# Editing a nanobody against 4-oxalocrotonate tautomerase

Our target is bacterial 4-oxalocrotonate tautomerase: MPHIVVHLSGQPDAALTRKTVDTVAELTQSVLGKQLPVIAVTVQYIAADAWFIGGQSLAALGKSAFHLDISITDETNTKAEKARYLREVHAAMARLRPDLHEVSYIHVIDARGAAYGYGGKTQEYRHQQAGV

Our starting nanobody is: QVQLQESGGGLVQAGGSLRLSCAASGSSFKIIYMDWDRQAPGKQRELVATIFGFGSLLYADSVKGRFTISRDNAKNTVYLQMNSLKPEDTAVYYCNALVFSEERGSQEYWGQGTQVTVSS

A model of the two together, with the target as the first chain:
């Protein structure tokens, strides 16, 4: 039940937004084994002159960047799956934006099942209801 | 490996129609999205239309209402129906896809292009 927040540098772009959402949702399903109907993605844009890496703006560097936070229920993905997710998402974003800065962060957040959920229920509740 | 093959280009009079096809072939892959782009001589390549793996569609403002993108999953083929063609639609049309495979991860593929010429 992943909750995903993506920050993209630059100005809002409907095509980039859709491609990002579909790419991230596909990789979240294919690499992390999550169920598409409960993959939630939000996209926010931050102007290139308001985003800094090493003290320089992306506008000055002539680069784009992204930041992706994904929350997943703890103990549902391995180190290897997480590592592949970082690699695949970064590579896909670099294809969408050829000027992508390598210092674009992905944070896989292992959420405690008793403190995380959707639809008014914890993931711990859903785990117990499934008989595990 | 995925290969994309465009077809359906040609010469047409203004106001006419053409249907472009982009057939995708290869082993074990999933299409994340597929674009039609075009490039006229001396101009930058521009996005014309996108069909997403989840079914959403996008169109450039210049072609809305005239062009329709669609797919046939049984044939692994994406179509661009171009109606009410104008001389400014003259360009080489390329299909482009972002795909995922277990072997190669996410990869972008391009077709070779098909020429569309619209005479006035």
């Amino acid at each position: 039940m992943p909750h995903i927040v993506v920050h993209l540098s630059g100005q809002p772009d409907a095509a980039l937004t859709r491609k990002t959402v579909d790419t991230v949702a596909e990789l979240t399903q294919s690499v992390l084994g999550k169920q598409l109907p409960v993959i939630a993605v939000t996209v926010q844009y931050i102007a290139a002159d308001a985003w800094f890496i090493g003290g320089q703006s992306l506008a000055a560097l002539g680069k784009s960047a992204f930041h992706l936070d994904i929350s997943i229920t703890d103990e549902t993905n391995t180190k290897a799956e997480k590592a592949r997710y970082l690699r695949e998402v970064h590579a896909a974003m670099a294809r969408l934006r050829p000027d992508l800065h390598e210092v674009s962060y992905i944070h896989v957040i292992d959420a405690r099942g008793a403190a995380y959920g959707y639809g008014g229920k914890t993931q711990e509740y859903r785990h117990q209801q499934a008989g595990v | 490996q995925v290969q994309l093959q465009e077809s359906g280009g040609g010469l047409v009079q203004a106001g006419g129609s053409l249907r472009l096809s982009c057939a995708a072939s290869g082993s074990s892959f999933k299409i994340i999205y597929m674009d039609w782009d075009r490039q006229a001589p001396g101009k930058q390549r521009e996005l014309v239309a996108t069909i997403f793996g989840f079914g959403s569609l996008l169109y450039a403002d210049s072609v809305k209402g005239r062009f329709t993108i669609s797919r046939d999953n049984a044939k692994n083929t994406v179509y661009l129906q171009m109606n009410s063609l104008k001389p400014e639609d003259t360009a080489v049309y390329y299909c482009n896809a972002l795909v995922f495979s277990e072997e190669r991860g996410s990869q972008e593929y391009w077709g070779q292009g098909t020429q569309v010429t619209v005479s006035s």

We number residues sequentially along each chain, without an antibody scheme. The site is mostly helical. The binder's CDR1 and CDR2 face the target's stretch from Ala15 to Glu26, along with Leu36 and Leu96, while CDR3 reaches Leu27, Ser30, Val31, Arg84, Glu88 and Arg95. Every structure and binding effect here, however plausible, is computed rather than measured.

1. We begin with Phe54Arg and Gln107Gly. Phe54, in CDR2, rests on the target's Asp22, Ala25 and Leu36; Gln107, in CDR3, hydrogen-bonds to its Arg95. This design is predicted to match the starting one, which we keep. Arginine retains only Leu36, and glycine hardly reaches Arg95, so the lost contacts may be dispensable or offset.

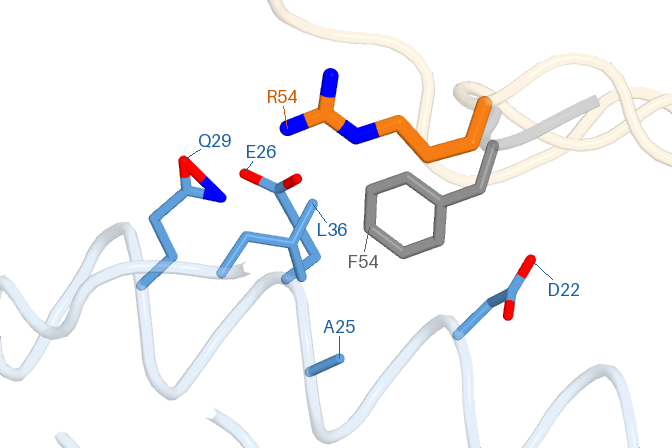
Phe54Arg near the target's Asp22, Ala25 and Leu36, with old side chains gray, new ones orange and target residues blue. The close-ups each come from a single predicted structure, whose polar contacts are dashed; the text goes by what most predictions agree on, which may be fewer bonds.

2. Next come Leu58Ile and Ser101Asp. Leu58, in CDR2, lies against the target's Ala15 and Arg18, while Ser101 grazes its Arg84. Computationally, this design binds less well than the best design so far. Isoleucine trades Ala15 for Lys19, and aspartate forms no salt bridge with Arg84. The earlier-branching side chain may fit less well, though either edit could be responsible.

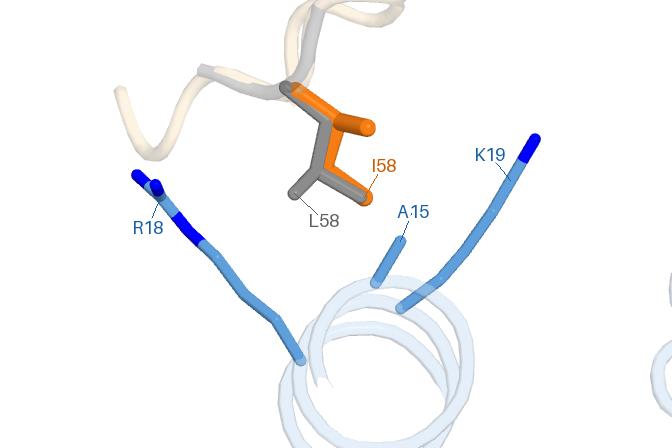
Leu58Ile by the target's Ala15, Arg18 and Lys19, with the old binder laid onto the new pose.

3. Now take Ile32Leu, Tyr33Val and Ser56Lys. In CDR1, Ile32 touches the target's Thr23 and Glu26, and Tyr33 its Lys19 and Leu96; Ser56 hydrogen-bonds to its Arg18. The edits are predicted to weaken binding greatly, and no reliable pose emerges. Losing the ring could leave a gap, and lysine could repel Arg18.

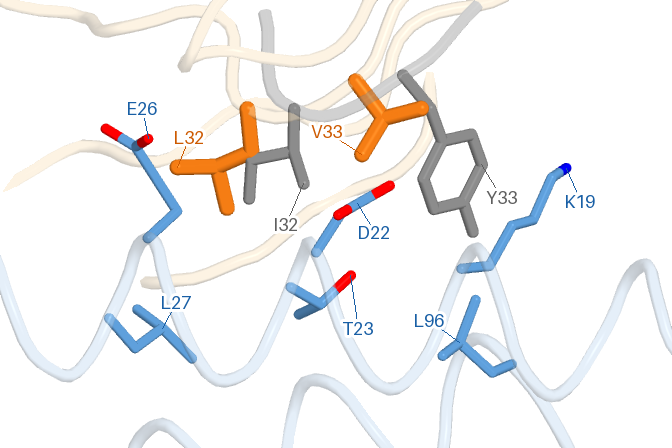
Ile32Leu and Tyr33Val near the target's Lys19, Thr23, Glu26 and Leu96.

4. Here we try Tyr33Phe, Glu102Gln and Glu108Gln. Tyr33 sits on the target's Lys19 and Leu96, Glu102 has a salt bridge and backbone hydrogen bond with its Arg84, and Glu108 brushes its Arg95. Predicted binding improves, and we carry all three edits forward. Phenylalanine keeps the same partners, so the hydroxyl seems unnecessary. Gln102 gives up the salt bridge but hydrogen-bonds to Arg84 and the backbone of the target's Ser30, while Gln108 remains peripheral. An amide both donates and accepts hydrogen bonds, which may suit position 102.

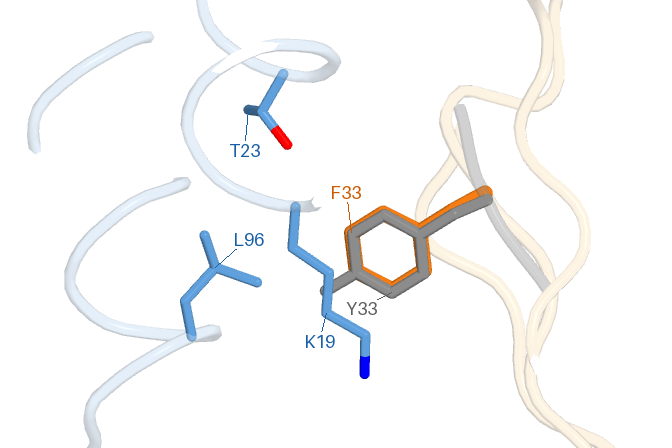
Tyr33Phe beside the target's Lys19, Thr23 and Leu96.

5. Consider Ser56Asp and Phe100Met. Ser56 hydrogen-bonds to the target's Arg18, and Phe100, in CDR3, covers its Leu27, Ser30 and Val31. According to the prediction, this design is far worse at holding the target. Aspartate makes a salt bridge with Arg18, and the binder's Ser106 gains a hydrogen bond to Arg95. But methionine keeps only Leu27, and the binder's Gln102 loses its backbone-mediated bonds to Ser30 and Arg84. The broad ring may support this whole loop.

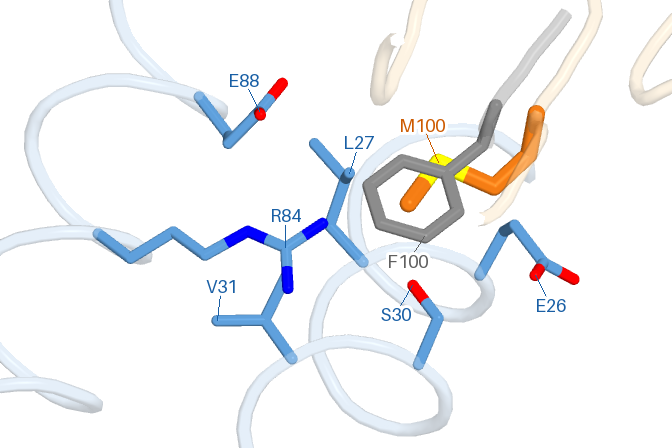
Phe100Met near the target's Leu27, Ser30 and Val31.

6. We turn to Ile32His, Phe52Leu and Phe54Ile. Ile32 contacts the target's Asp22, Thr23 and Glu26; Phe52 its Arg18, Lys19 and Asp22; and Phe54 its Asp22, Ala25, Glu26 and Leu36. Predicted binding is sharply down against the best design so far, with no dependable pose. Rings can lie flat along the carbon stems of charged residues, and removing both while making position 32 polar may sacrifice too much packing.

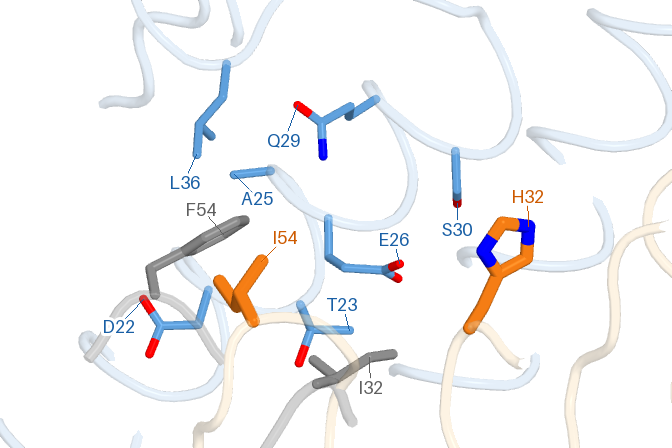
Phe54Ile and Ile32His near the target's Asp22, Thr23, Glu26 and Leu36.

7. In CDR3, we make Gly105Leu and Ser106Leu. Gly105 skims the target's Arg84 and Glu88, and Ser106 hydrogen-bonds to Glu88 through backbone and side chain. In the model, this design badly underperforms the best design so far and cannot be placed with confidence. The loop may need glycine's flexibility, or lack room for two leucines.

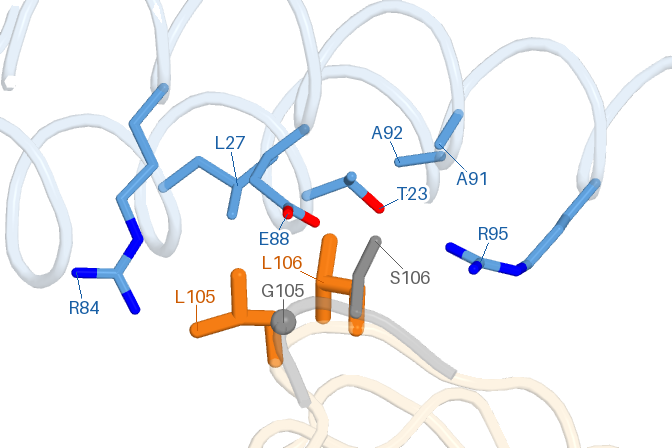
Ser106Leu and Gly105Leu near the target's Arg84, Glu88 and Arg95.

8. The next pair is Phe33His and Phe100Glu. Phe33 leans on the target's Lys19 and Leu96, and Phe100 on its Leu27, Ser30 and Val31. Computed binding compares very unfavorably with the best design so far, and the pose is uncertain. Both edits put polar groups against hydrophobic surface, and burying glutamate's charge is likely to be costly.

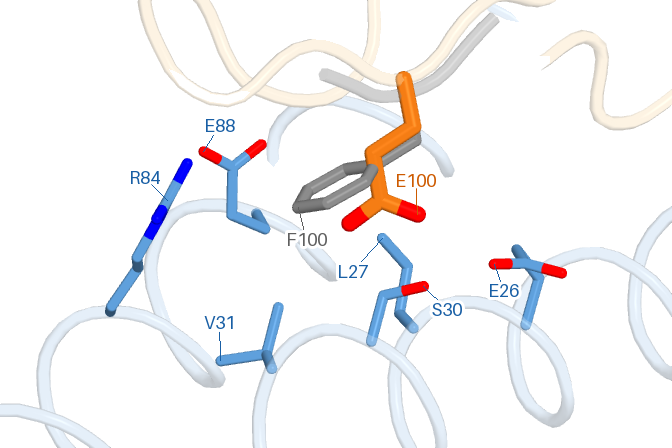
Phe100Glu near the target's Leu27, Ser30 and Val31, with the variant laid onto the earlier design's pose.

9. Then we have Leu98Lys and Ser106Thr, both in CDR3. Leu98 touches the target's Thr23, and Ser106 hydrogen-bonds to its Glu88. The pair is predicted to weaken binding severely, leaving no trustworthy pose. Threonine is a modest change, so suspicion falls on lysine's charge near the target's Arg95, although we cannot separate the two.

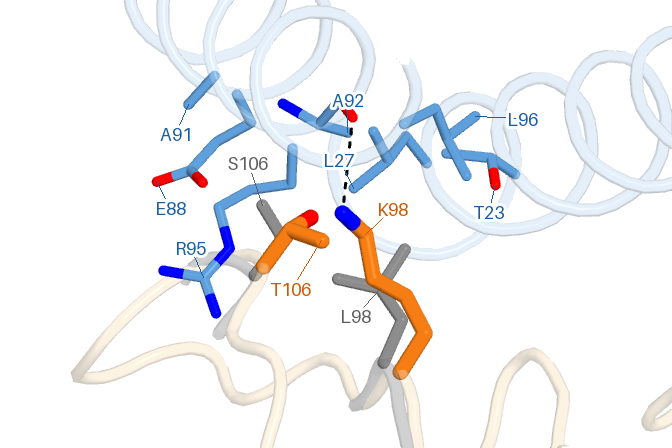
Ser106Thr and Leu98Lys near the target's Thr23, Glu88 and Arg95.

10. This design combines Leu58Gln, Gly105Tyr and Gln108Trp. Leu58 meets the target's Ala15; Gly105 only just reaches its Arg84 and Glu88, and Gln108 its Arg95. Binding is expected to deteriorate greatly, and no convincing pose appears. Glutamine is a polar partner for alanine, and the large rings may crowd or reshape CDR3.

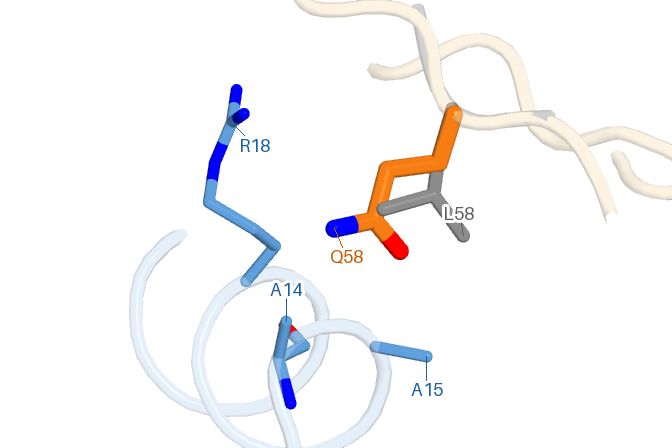
Leu58Gln by the target's Ala14, Ala15 and Arg18, with the variant laid onto the earlier design's pose.

11. In CDR2, we try Thr50Ser and Leu58Pro. Thr50 grazes the target's Lys19, and Leu58 rests on its Ala15. The prediction makes this binder worse at holding the target. Serine still just reaches Lys19, but proline has no lasting contact, and the binder's Ser56 loses its hydrogen bond to Arg18. Proline's constrained backbone plausibly disturbs the neighboring loop.

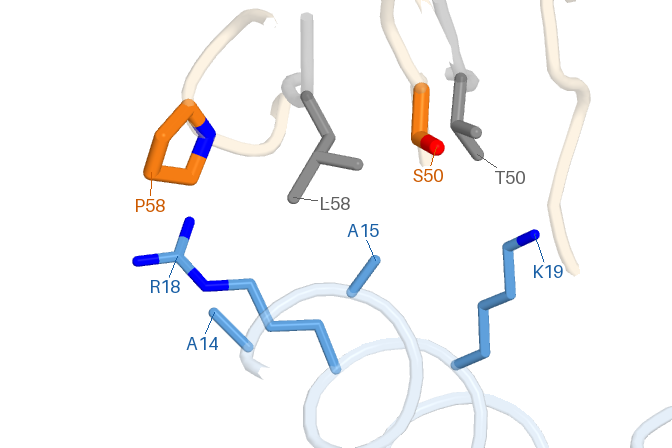
Leu58Pro and Thr50Ser near the target's Ala15, Arg18 and Lys19.

12. Now come Phe33Thr and Phe52Arg. These rings share the target's Lys19, with Phe33 also touching its Leu96 and Phe52 its Arg18 and Asp22. Modelled binding is far below the best design so far, without a credible pose. Threonine offers less hydrophobic surface, and arginine may be repelled by Arg18 and Lys19 despite the nearby Asp22.

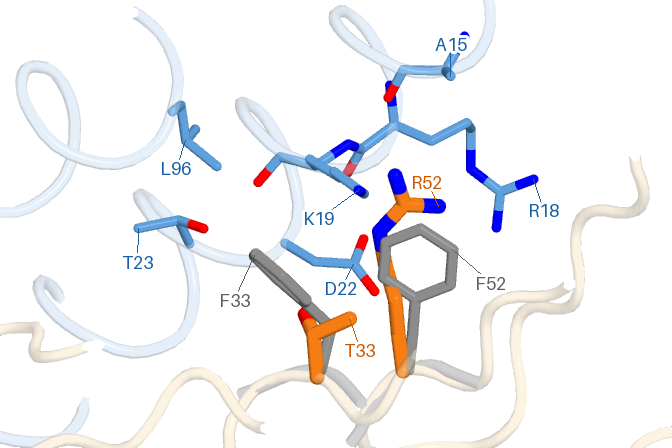
Phe52Arg and Phe33Thr near the target's Arg18, Lys19, Asp22 and Leu96, with the variant laid onto the earlier design's pose.

13. In CDR1, we make Lys30Asn and Ile31Leu. Lys30 lies against the target's Glu26 and forms a salt bridge with it; Ile31 has no consistent target contact. This design is predicted to outperform the best design so far by a wide margin, so both edits stay. Asparagine hydrogen-bonds to Glu26 and still rests against it, while leucine remains out of contact. A short amide may be cheaper to immobilize than lysine, or leucine may reshape the loop; the contacts alone do not explain so large a gain.

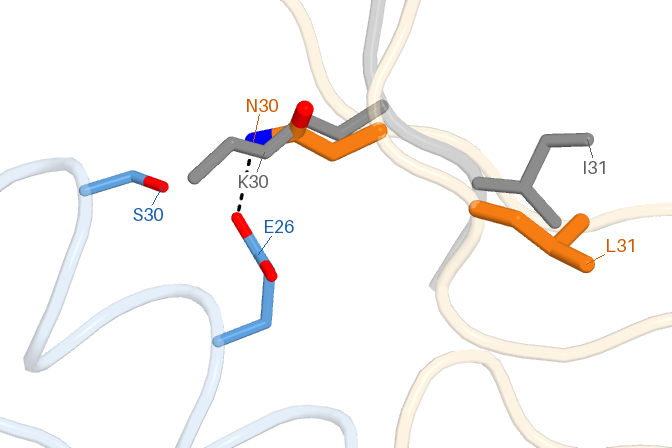
Lys30Asn and Ile31Leu near the target's Glu26 and Ser30.

14. Take Phe33Arg, Asp35Glu and Phe54Tyr. Phe33 contacts the target's Lys19 and Leu96, Asp35 forms a salt bridge with Lys19, and Phe54 spans its Asp22, Ala25, Glu26 and Leu36. Computationally, this design binds much less well, and its pose is unresolved. The other edits are conservative, so arginine beside Lys19 is the likeliest cause, though a longer acid or extra hydroxyl could also fit poorly.

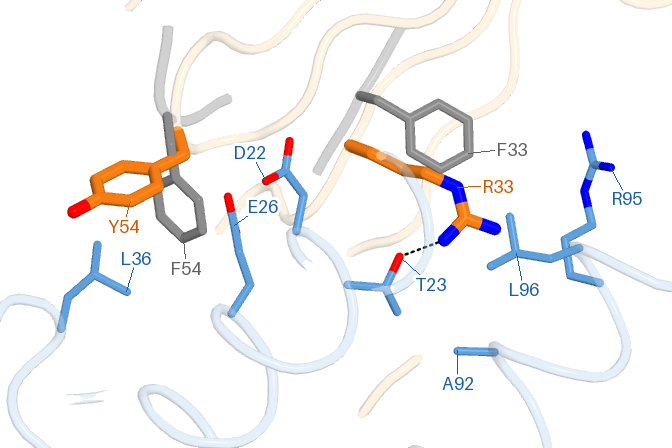
Phe54Tyr and Phe33Arg near the target's Asp22, Glu26, Leu36 and Leu96.

15. Here the edits are Met34Ser and Ser106Val. Met34, in CDR1, has no regular target contact, while Ser106 hydrogen-bonds to the target's Glu88 and Arg95. The pair is predicted to strengthen binding, and we keep both. Ser34 stays out of contact. Valine preserves the backbone bond to Glu88 and nestles against the target's Leu27, Glu88 and Ala92. The binder's Asn30, Leu98 and Phe100 also gain contacts with the target's Ser30, Arg95 and Arg84, respectively. Valine may fill a small hydrophobic recess, although Ser34 could contribute indirectly. Leucine and threonine at 106 came with other edits, so their own effects remain unknown.

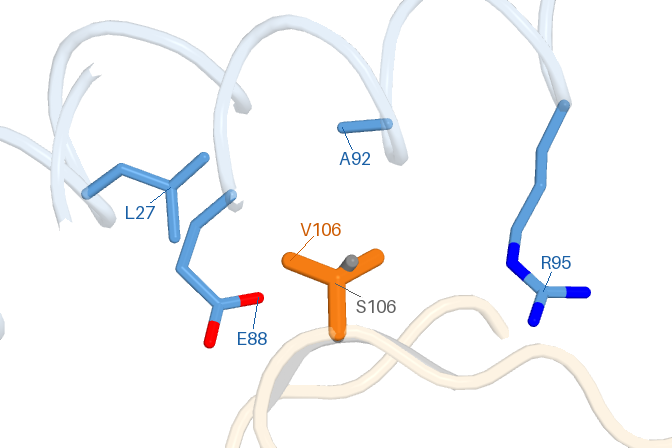
Ser106Val beside the target's Leu27, Glu88, Ala92 and Arg95.

The best design overall carries Lys30Asn, Ile31Leu, Tyr33Phe, Met34Ser, Glu102Gln, Ser106Val and Glu108Gln. It has a confidently modelled interface and is predicted to bind far better than the start: QVQLQESGGGLVQAGGSLRLSCAASGSSFNLIFSDWDRQAPGKQRELVATIFGFGSLLYADSVKGRFTISRDNAKNTVYLQMNSLKPEDTAVYYCNALVFSQERGVQQYWGQGTQVTVSS

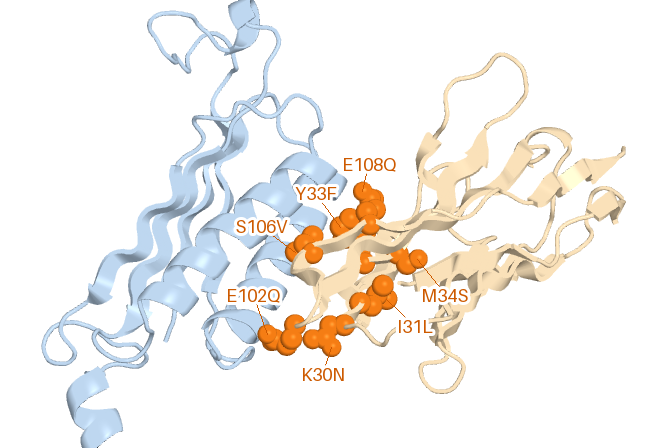
The final complex, with the target pale blue, the binder pale orange and side chains that differ from the start as orange spheres.

So what does this target want? Remembering that edits always came in groups, the predictions favor a hydrophobic core on the binder: Phe33 on the target's Lys19 and Leu96, Phe52 along its Arg18, Lys19 and Asp22, and Phe100 over its Leu27 and Val31. The binder's Ile32, Leu58, Leu98 and compact Val106 extend that packing, as does Phe54, where arginine also appears tolerable.

Around that core, they favor neutral amides at binder positions 30 and 102, hydrogen-bonding to the target's Glu26, Ser30 and Arg84. The binder's Asp35 stays paired with the target's Lys19, and Ser56 with its Arg18. The predictions argue against losing the core rings, enlarging Gly105, putting proline at 58, or bringing positive charge beside the target's Arg18, Lys19 or Arg95.